The target is a bacterial HTH hxlR-type domain-containing protein.

Target sequence: MMNYLARRNLVHNCPLTATWAAIGGKWKMTIIYWLAETPRHFAALRRKLNDVSDGISEKVLTQQLSELVADGIITRRSTGAIPAPVVYSLSEYGNSVLPMLEAVKVWGARHLERTRAASGNAQGEMSCMAVRSLEDGLIIQR

Starting binder sequence: TLKFKQKLFFLKLLEEGGFSEDMAEKLAKDYRDLDRAQDKKINKGDFSDKQTKKIMRKEFRKFLPKIKKRIKKWRKENQ

A model of the two together, with the target as the first chain:
């Protein structure tokens, strides 16, 4: 008999539903994105995710990471002797997600541009090439 | 979050400062250097939330005089 994870994946027969179950939600794609850059300790990863007003709690991040490990998308490894600091890394399988994340980012950027245009009266800022190199959240207006 | 507060400070500085595109890019690079330094130092170990904030504040205190000096020089050259 297949284990719980394999059986859970069989319940999600639609490829889109299976994708959402594995990497969907508020945090998982962003976690994968930052782990693709470099392996990270918990605090460094949490800092990257805390680029918003509220951020992610330690409890929620722990649960998100546990689920990504269980799905084989990231690995959790002790560094050095016991007890050792824990480092999270993108697995070989997890690397296969990256082309899809790039497509999602391209579509998301177009959507953000459409949303800013629709609310242009409320926004007094514009993107420029200099701001793009800083991350999506930095806008320079002259 | 502290990261968000530091980002908002920098964004407000850029919005209100009247900088040329060239100067804005130089300041943006300084901010990227700050972010990179914070990330690198925090990723050296398993730090508590308190320890992480201490590192972030220490690096921010180094960043502020650097950009203030750059802005002062730029304003002097553009008067």
């Amino acid at each position: 008999m297949m284990n719980y994870l394999a059986r859970r994946n069989l319940v999600h027969n639609c490829p889109l539903t299976a994708t959402w179950a594995a990497i969907g939600g508020k945090w998982k794609m962003t976690i994968i994105y930052w782990l693709a850059e470099t392996p990270r300790h918990f605090a460094a990863l949490r800092r990257k995710l805390n680029d918003v007003s509220d951020g992610i709690s330690e409890k929620v991040l722990t649960q998100q990471l546990s689920e990504l490990v269980a799905d084989g998308i990231i690995t959790r490894r002790s560094t050095g002797a016991i007890p050792a600091p824990v480092v999270y890394s993108l697995s070989e399988y997890g690397n296969s997600v990256l082309p899809m994340l790039e497509a999602v980012k391209v579509w998301g950027a177009r959507h953000l541009e459409r949303t800013r245009a629709a609310s242009g009266n409320a926004q007094g800022e514009m993107s420029c090439m200099a701001v793009r190199s800083l991350e999506d959240g930095l806008i320079i207006q002259r | 979050t502290l990261k968000f507060k530091q980002k908002l400070f920098f964004l407000k500085l850029l919005e209100e400062g009247g900088f040329s595109e060239d100067m804005a890019e130089k300041l943006a690079k300084d901010y990227r250097d700050l972010d990179r330094a914070q990330d690198k130092k925090i990723n050296k170990g398993d730090f508590s939330d308190k320890q992480t904030k201490k590192i972030m504040r220490k690096e921010f205190r180094k960043f502020l005089p650097k950009i203030k000096k750059r802005i002062k020089k730029w304003r002097k050259e553009n008067q």

Every structure and binding effect described here is a computational prediction, not a measurement.

## Mutant 1: Q38→Y, D39→W

The starting binder is the first parent. In its second helix, Q38 hydrogen-bonds to target R47, while D39 forms a salt bridge with target R40, touches K48 and lies near the like-charged E37. With Q38→Y and D39→W in place, predicted binding falls sharply. No reliable bound arrangement emerges. The aromatic rings probably fit this basic patch poorly, and neither replaces the lost negative charge.

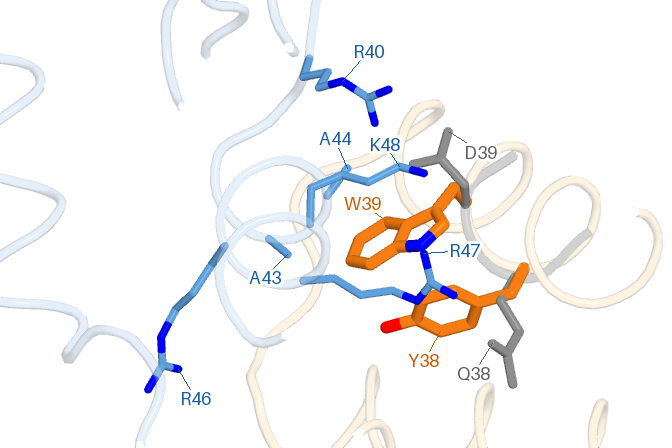
Q38→Y and D39→W overlaid on the parent's pose, with old side chains gray, new ones orange and target residues, including R40, R47 and K48, blue. Only one of the repeated predictions is pictured each time, with dashes for its possible hydrogen bonds; the text follows the consensus of the predictions, so the two can differ.

## Mutant 2: L11→R, D39→R

Binder L11, in the first helix, has no steady target contact, while D39 pairs with target R40. For binding to the target, the two arginines are predicted to be very harmful. The binder cannot be placed with confidence. Repulsion between its R39 and the target's R40 and K48 is a likely cause, though L11→R may contribute.

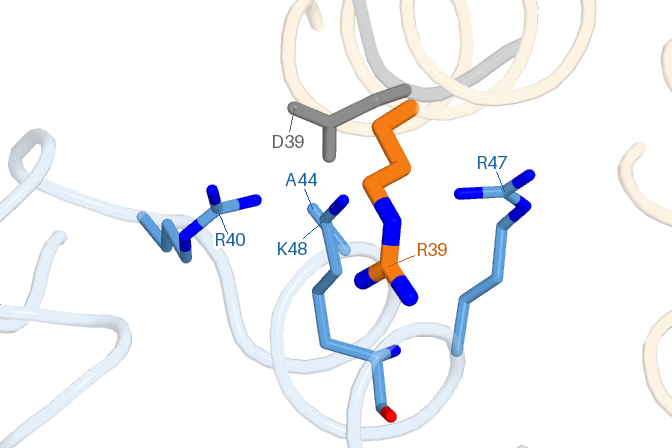
D39→R overlaid on the parent's pose, beside target R40, R47 and K48.

## Mutant 3: E21→D, M56→N

E21, in the binder's second helix, makes no regular contact, and M56, in the third, rests against target R47. As far as binding the target goes, the pair is strongly detrimental in the prediction. The new contacts are uncertain. Asparagine may be too short and polar to cover the arginine's hydrocarbon stem, and both new residues favor helices less than the old ones.

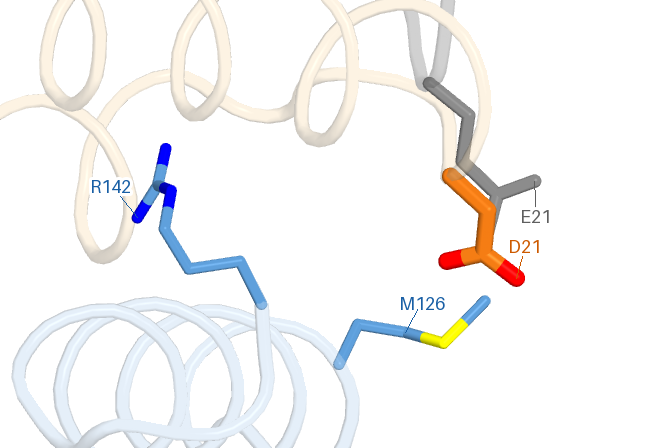
E21→D with target M126 and R142.

## Mutant 4: L14→F, D39→N

Binder L14 has no consistent target partner from its place in the first helix, and D39 supplies the salt bridge to target R40. Modelled binding with these substitutions worsens greatly, leaving no dependable complex. Asparagine keeps aspartate's size without its charge, which suggests that the charge matters, although the added phenylalanine clouds the comparison.

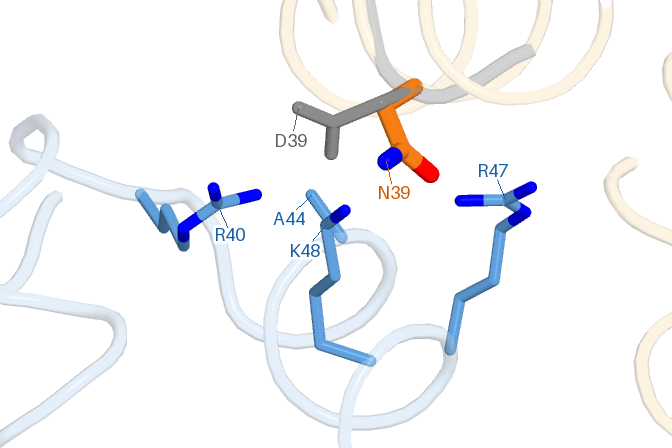
D39→N overlaid on the parent's pose, near target R40, A44 and K48.

## Mutant 5: D35→N, D46→Y

D35, in the binder's second helix, forms salt bridges with target R47 and K48. D46, in the following loop, lies against target H41 and P85. With both substitutions in place, computed binding falls steeply, and the docking is unresolved. Removing acids from a surface that faces a basic patch plausibly weakens the attraction, and tyrosine may also crowd the loop.

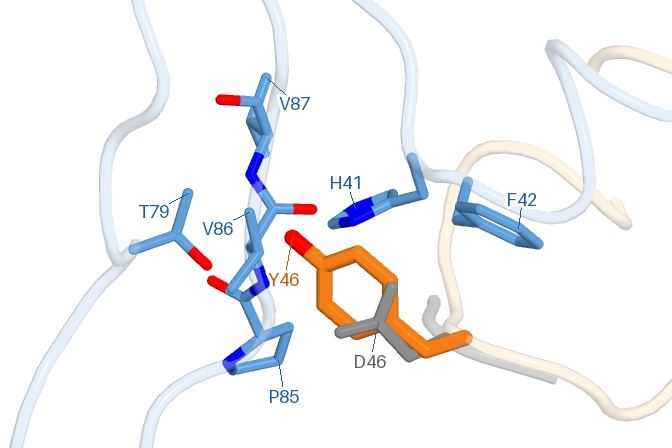
D46→Y overlaid on the parent's pose, beside target H41, P85 and V86.

## Mutant 6: F4→D, E25→D

F4, in the binder's first helix, covers the target loop at D51, V52 and S53, while E25, in the second, only grazes target A130. For binding to the target, this combination is expected to be severely harmful. No trustworthy interface remains. F4→D is the likelier cause, since it removes a broad packing surface and puts an acid near target D51.

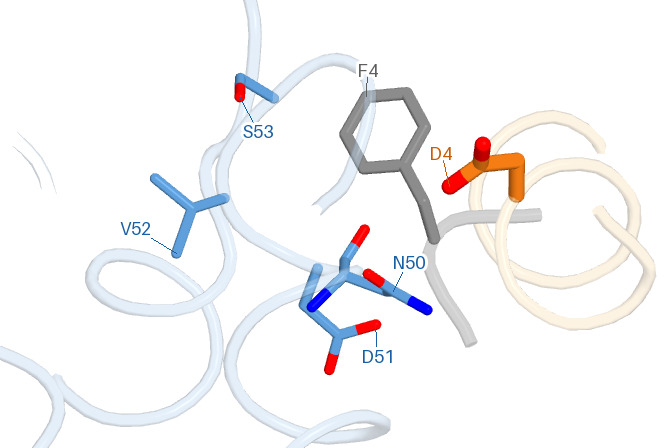
F4→D with target N50, D51, V52 and S53.

## Mutant 7: T1→L, N43→Q

The binder's N-terminal T1 hydrogen-bonds to the target backbone at N50, V52 and S53. N43, in the second helix, bonds to the backbone of target P39 and H41 and touches R40 and A44. As far as predicted binding goes, the substitutions are highly detrimental. The binder's position becomes uncertain. Hydrogen bonds demand close geometry, so leucine's lack of a hydroxyl or glutamine's extra length could be responsible.

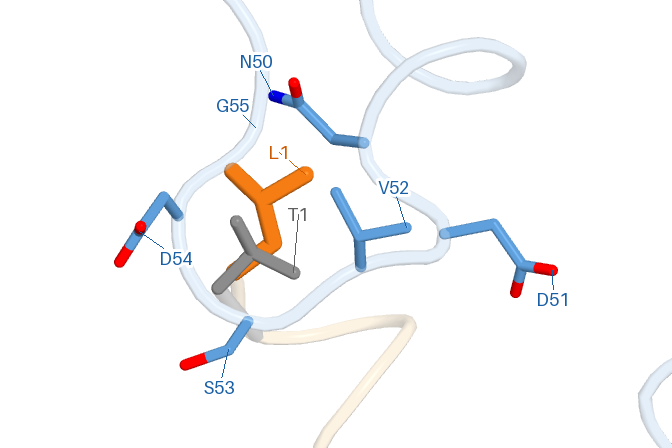
T1→L overlaid on the parent's pose, near target N50, V52 and S53.

## Mutant 8: R32→Y, D35→H

Along the binder's second helix, R32 brushes target S133, and D35 pairs with target R47 and K48. Predicted binding with this pair worsens drastically, and no clear binding mode appears. Histidine is mostly neutral and probably cannot replace the salt bridges, a reading that also fits D35→N. The tyrosine's share is unknown.

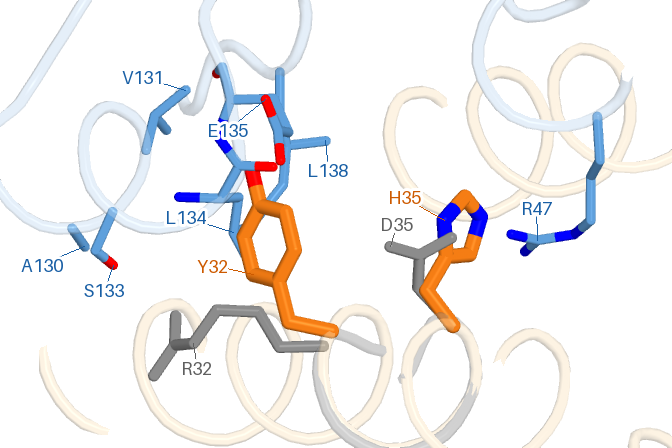
R32→Y and D35→H overlaid on the parent's pose, with target R47, S133 and L134.

## Mutant 9: L11→M, L14→F

Neither of these leucines in the binder's first helix contacts the target steadily. With L11→M and L14→F in place, modelled binding falls, though less severely than in the preceding mutants. The complex is too uncertain to inspect, and the parent's contacts do not explain the loss. Altered packing within the binder is one possibility.

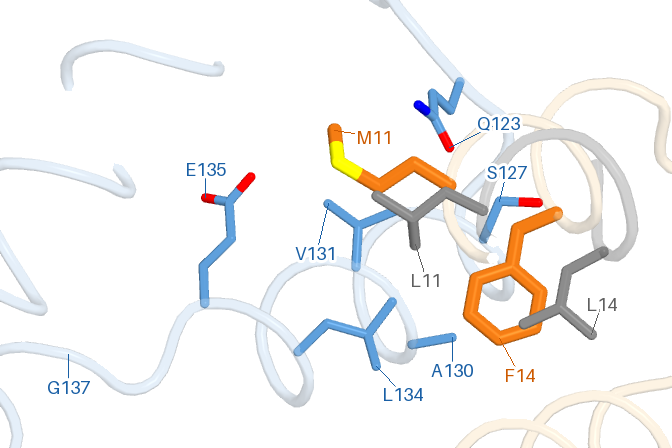
L11→M and L14→F with target V131, L134 and E135.

## Mutant 10: T1→S, N43→D

Binder T1 holds the target backbone around N50, and binder N43 holds it at P39 and H41. For binding to the target, these conservative substitutions are computed to be very harmful. The mutant has no well-defined placement. Serine retains a hydroxyl, whereas aspartate loses the amide that can donate hydrogen bonds to backbone carbonyls, so suspicion falls mainly on N43→D.

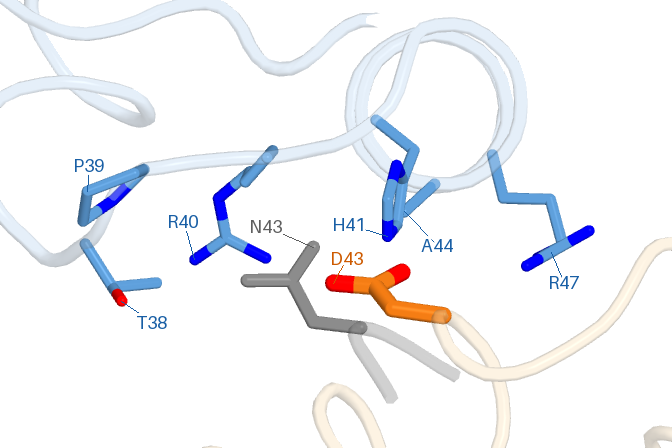
N43→D with target P39, R40, H41 and A44.

## Mutant 11: D39→N, G45→H

Binder D39 pairs with target R40, and G45, in the loop after the second helix, just reaches target H41. As far as binding the target goes, the pair is predicted to be strongly detrimental. No new contacts can be assigned. This second loss with D39→N again points to the charge, although replacing a flexible glycine could also strain the loop.

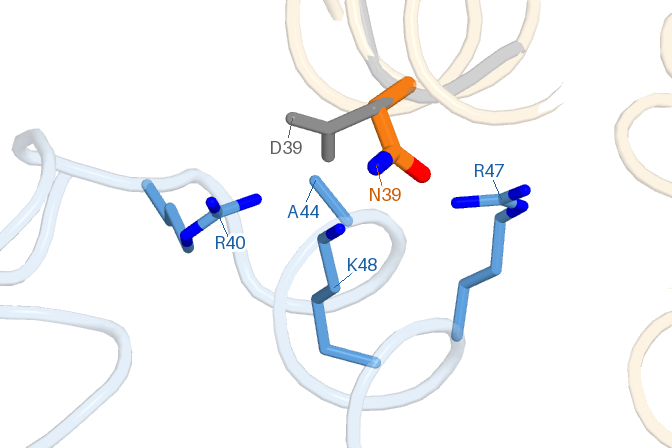
D39→N overlaid on the parent's pose, beside target R40, R47 and K48.

## Mutant 12: K3→G, D39→E

K3, in the binder's first helix, touches target R47, N50 and D51, with its charge close to those of R47 and K48. Binder D39 bridges to target R40. Expected binding with these substitutions holds about level, and the parent is retained. G3 only skims target N50 and D51, while E39 forms salt bridges with target R40 and R47. Keeping an acid at 39 seems to preserve the interaction, though the substitutions could offset each other.

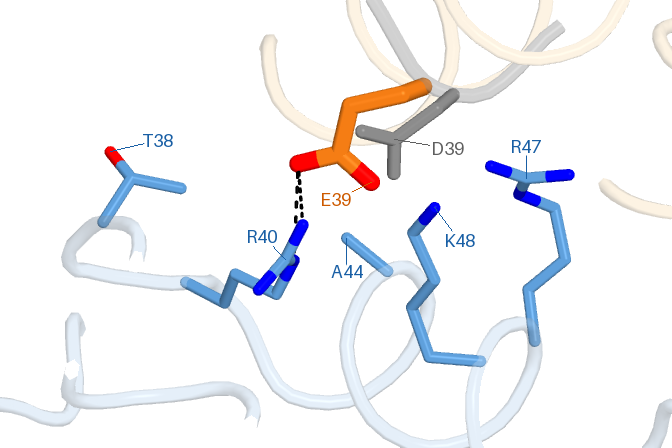
D39→E with target R40, R47 and K48.

## Mutant 13: L14→S, E15→D

Binder L14 and E15 are neighbors in the first helix, both without stable target contacts. With both substitutions in place, predicted binding falls a long way, and no convincing complex forms. Direct contacts offer no explanation. Serine and aspartate are weaker helix formers than the residues they replace, so the binder's fold may suffer.

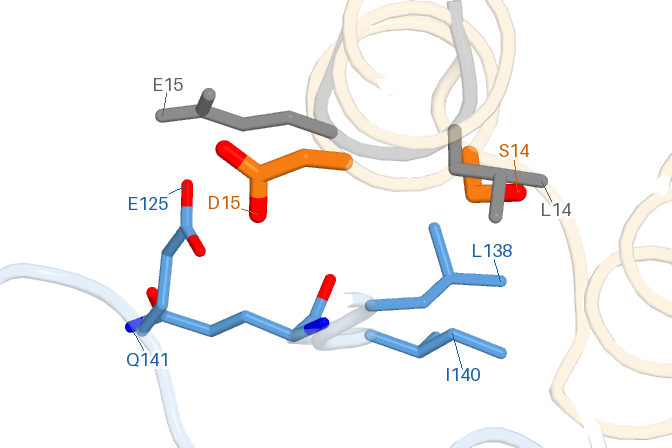
L14→S and E15→D overlaid on the parent's pose, with target E125, L138 and I140.

## Mutant 14: L11→S, F19→E

Binder L11 and F19, the latter in the loop after the first helix, have no lasting contact with the target. For modelled binding to the target, replacing them this way is very harmful. The bound orientation is unclear, and no known contact accounts for it. Exchanging hydrophobic side chains for polar ones may loosen the binder's core.

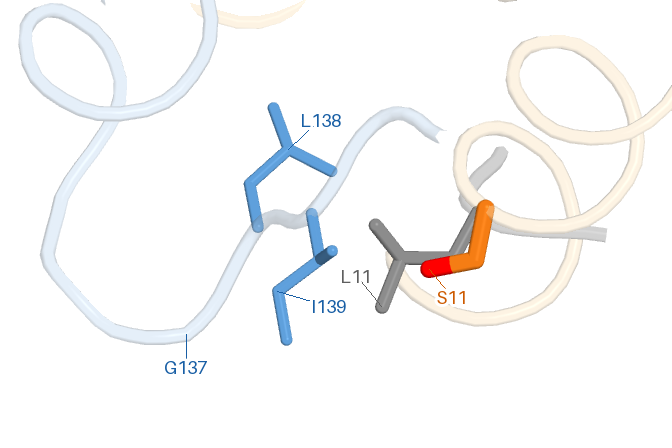
L11→S overlaid on the parent's pose, near target G137, L138 and I139.

## Mutant 15: E16→K, A24→Q

E16 sits in the binder's first helix and A24 in its second, neither in steady contact with the target. As far as computed binding goes, the pair is beneficial, and this mutant becomes the parent. K16 and Q24 also lack steady contacts, but binder K3 gains a salt bridge with target D51. The benefit appears indirect and cannot be assigned to either substitution.

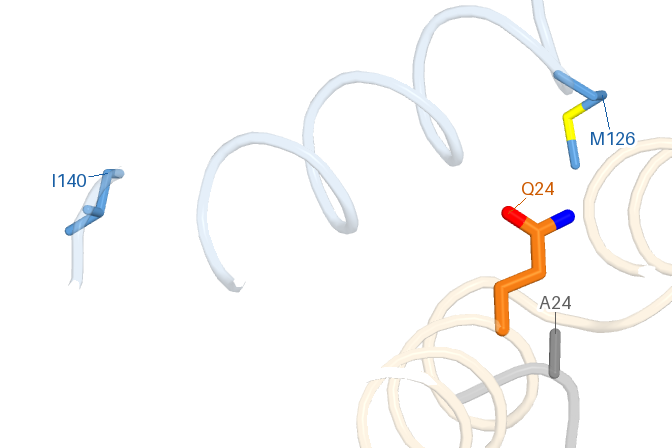
A24→Q with target M126 and I140.

## Mutant 16: K3→A, F4→Y

In the new parent, K3 pairs with target D51 and touches N50 and the positively charged R47 and K48. Binder F4 lies across target D51, V52 and S53. Predicted binding with K3→A and F4→Y improves, and both are carried forward.

A3 touches target N50. Y4 keeps the aromatic packing and adds a backbone-to-backbone hydrogen bond with target N50, while binder T1 loses its bonds to target V52 and S53. Relief of charge repulsion and a reseated N-terminus may explain the gain. The new bond does not involve the tyrosine hydroxyl.

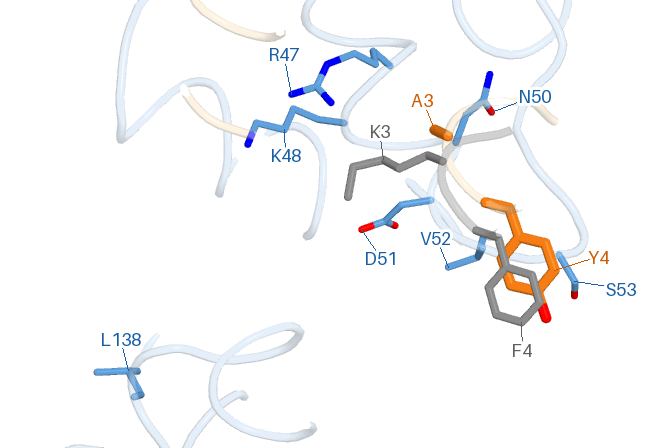
K3→A and F4→Y with target R47, N50, D51, V52 and S53.

## Mutant 17: T1→S, A28→V

Binder T1 now touches target N50 and bonds to its backbone, while A28, in the second helix, makes marginal contact with target L134. With T1→S and A28→V in place, modelled binding rises, making this the parent.

S1 keeps threonine's contacts, and V28 nestles against target A130 and V131. Binder K7 now touches target L134 and bonds to its backbone, and binder L11 meets target E135. Valine's extra bulk plausibly seats the binder better on this target helix, though it is not tested alone. Serine's presence here adds to the suspicion on N43→D in mutant 10, allowing for the different parent.

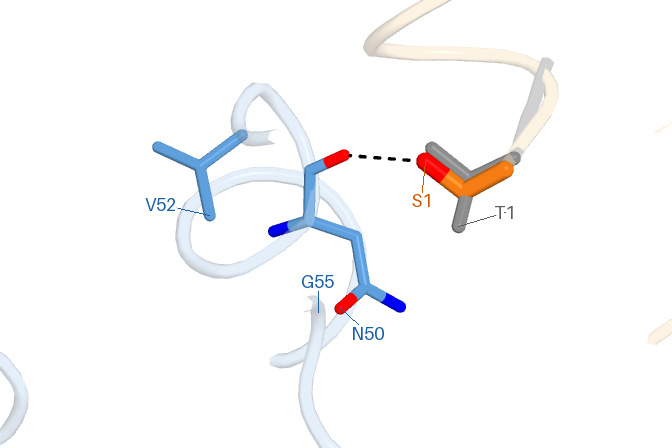
T1→S with target N50, V52 and G55.

## Mutant 18: Y31→M, I42→W

On the binder's second helix, Y31 leans on target L134, and I42 sits over target A43 and A44. For binding to the target, the substitutions are predicted to be severely harmful. No reliable arrangement survives. Tryptophan may be too large for the close fit against the alanines, and methionine may not reproduce the packing of the tyrosine ring.

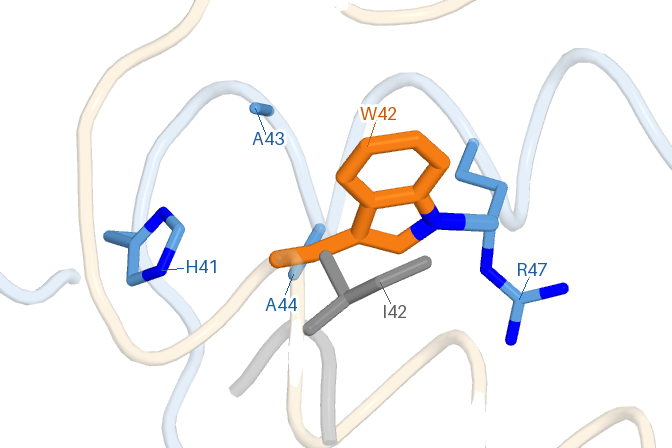
I42→W with target H41, A43, A44 and R47.

## Mutant 19: G45→P, K54→R

Binder G45 lightly touches target H41, and K54, in the third helix, has no regular target partner. As far as expected binding goes, the pair is detrimental, so the parent stays.

P45 packs against target H41 and P85, while R54 remains without a steady contact. Elsewhere, binder L11 gains contact with target V131, but E21 and Q24 lose their hold on target C128, and Q24 also leaves target V131. Proline may stiffen the loop and shift the binder, trading distant contacts for local ones.

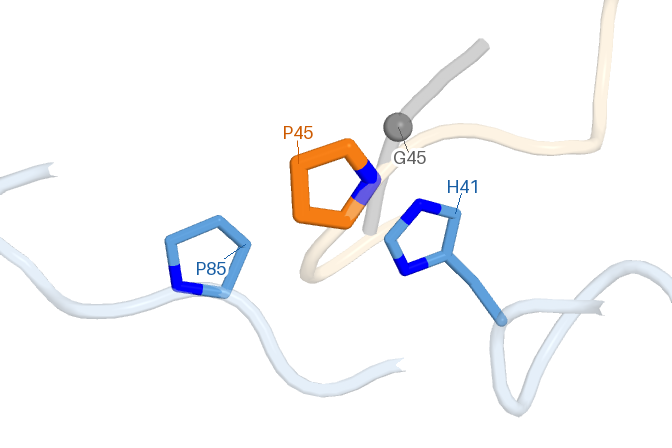
G45→P with target H41 and P85.

## The resulting design

The best design is mutant 17, which carries T1→S, K3→A, F4→Y, E16→K, A24→Q and A28→V. It is predicted to bind far better than the starting binder, and its interface is modelled with confidence.

Final binder sequence: SLAYKQKLFFLKLLEKGGFSEDMQEKLVKDYRDLDRAQDKKINKGDFSDKQTKKIMRKEFRKFLPKIKKRIKKWRKENQ

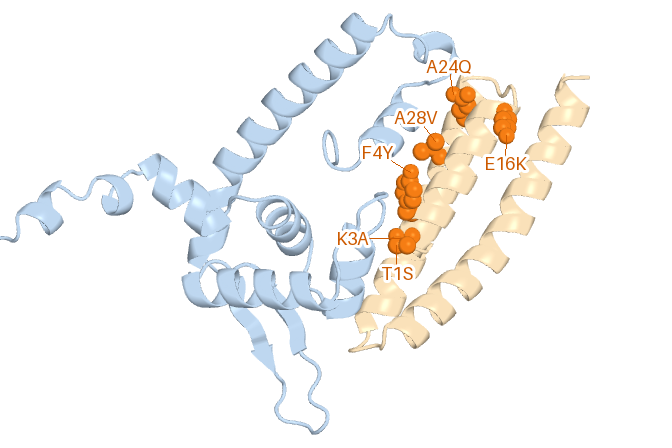
The whole final complex, with the target pale blue, the binder pale orange and side chains that differ from the start as orange spheres.

## What the predictions favor

Because every mutant carries two substitutions, preferences at single positions are inferences. The most consistent is for acids facing the target's basic patch: binder D35 against target R47 and K48, and aspartate or glutamate at 39 against target R40. Binder D49 adds a salt bridge to target R46, though it is never varied. Around these charges, the predictions favor keeping the binder's Q38 and M56 on target R47, a medium-sized aliphatic residue at 42 over target A43 and A44, asparagine at 43 for the backbone of target P39 and H41, and D46 beside target H41, P85 and V86.

At the target loop from N50 to S53, the favored binder has a small hydroxyl residue at 1, a small uncharged residue at 3 and an aromatic ring at 4. The target helix bearing A130, V131 and L134 suits hydrophobic partners, supplied by the binder's F10, L11, L14, V28 and Y31. Binder K7, Q24 and R32 border this patch with hydrogen bonds to target L134, C128 and S133, respectively.

The predictions argue against removing the negative charge at binder positions 35 and 39, altering N43, placing an acid at 4, putting large aromatics at 38, 39 or 42, and replacing G45 with histidine or proline. They also favor leaving the binder's L11, L14 and F19 alone, since a hydrophobic residue with no steady target contact may still support the fold or, as both leucines do here, join the interface as the design changes.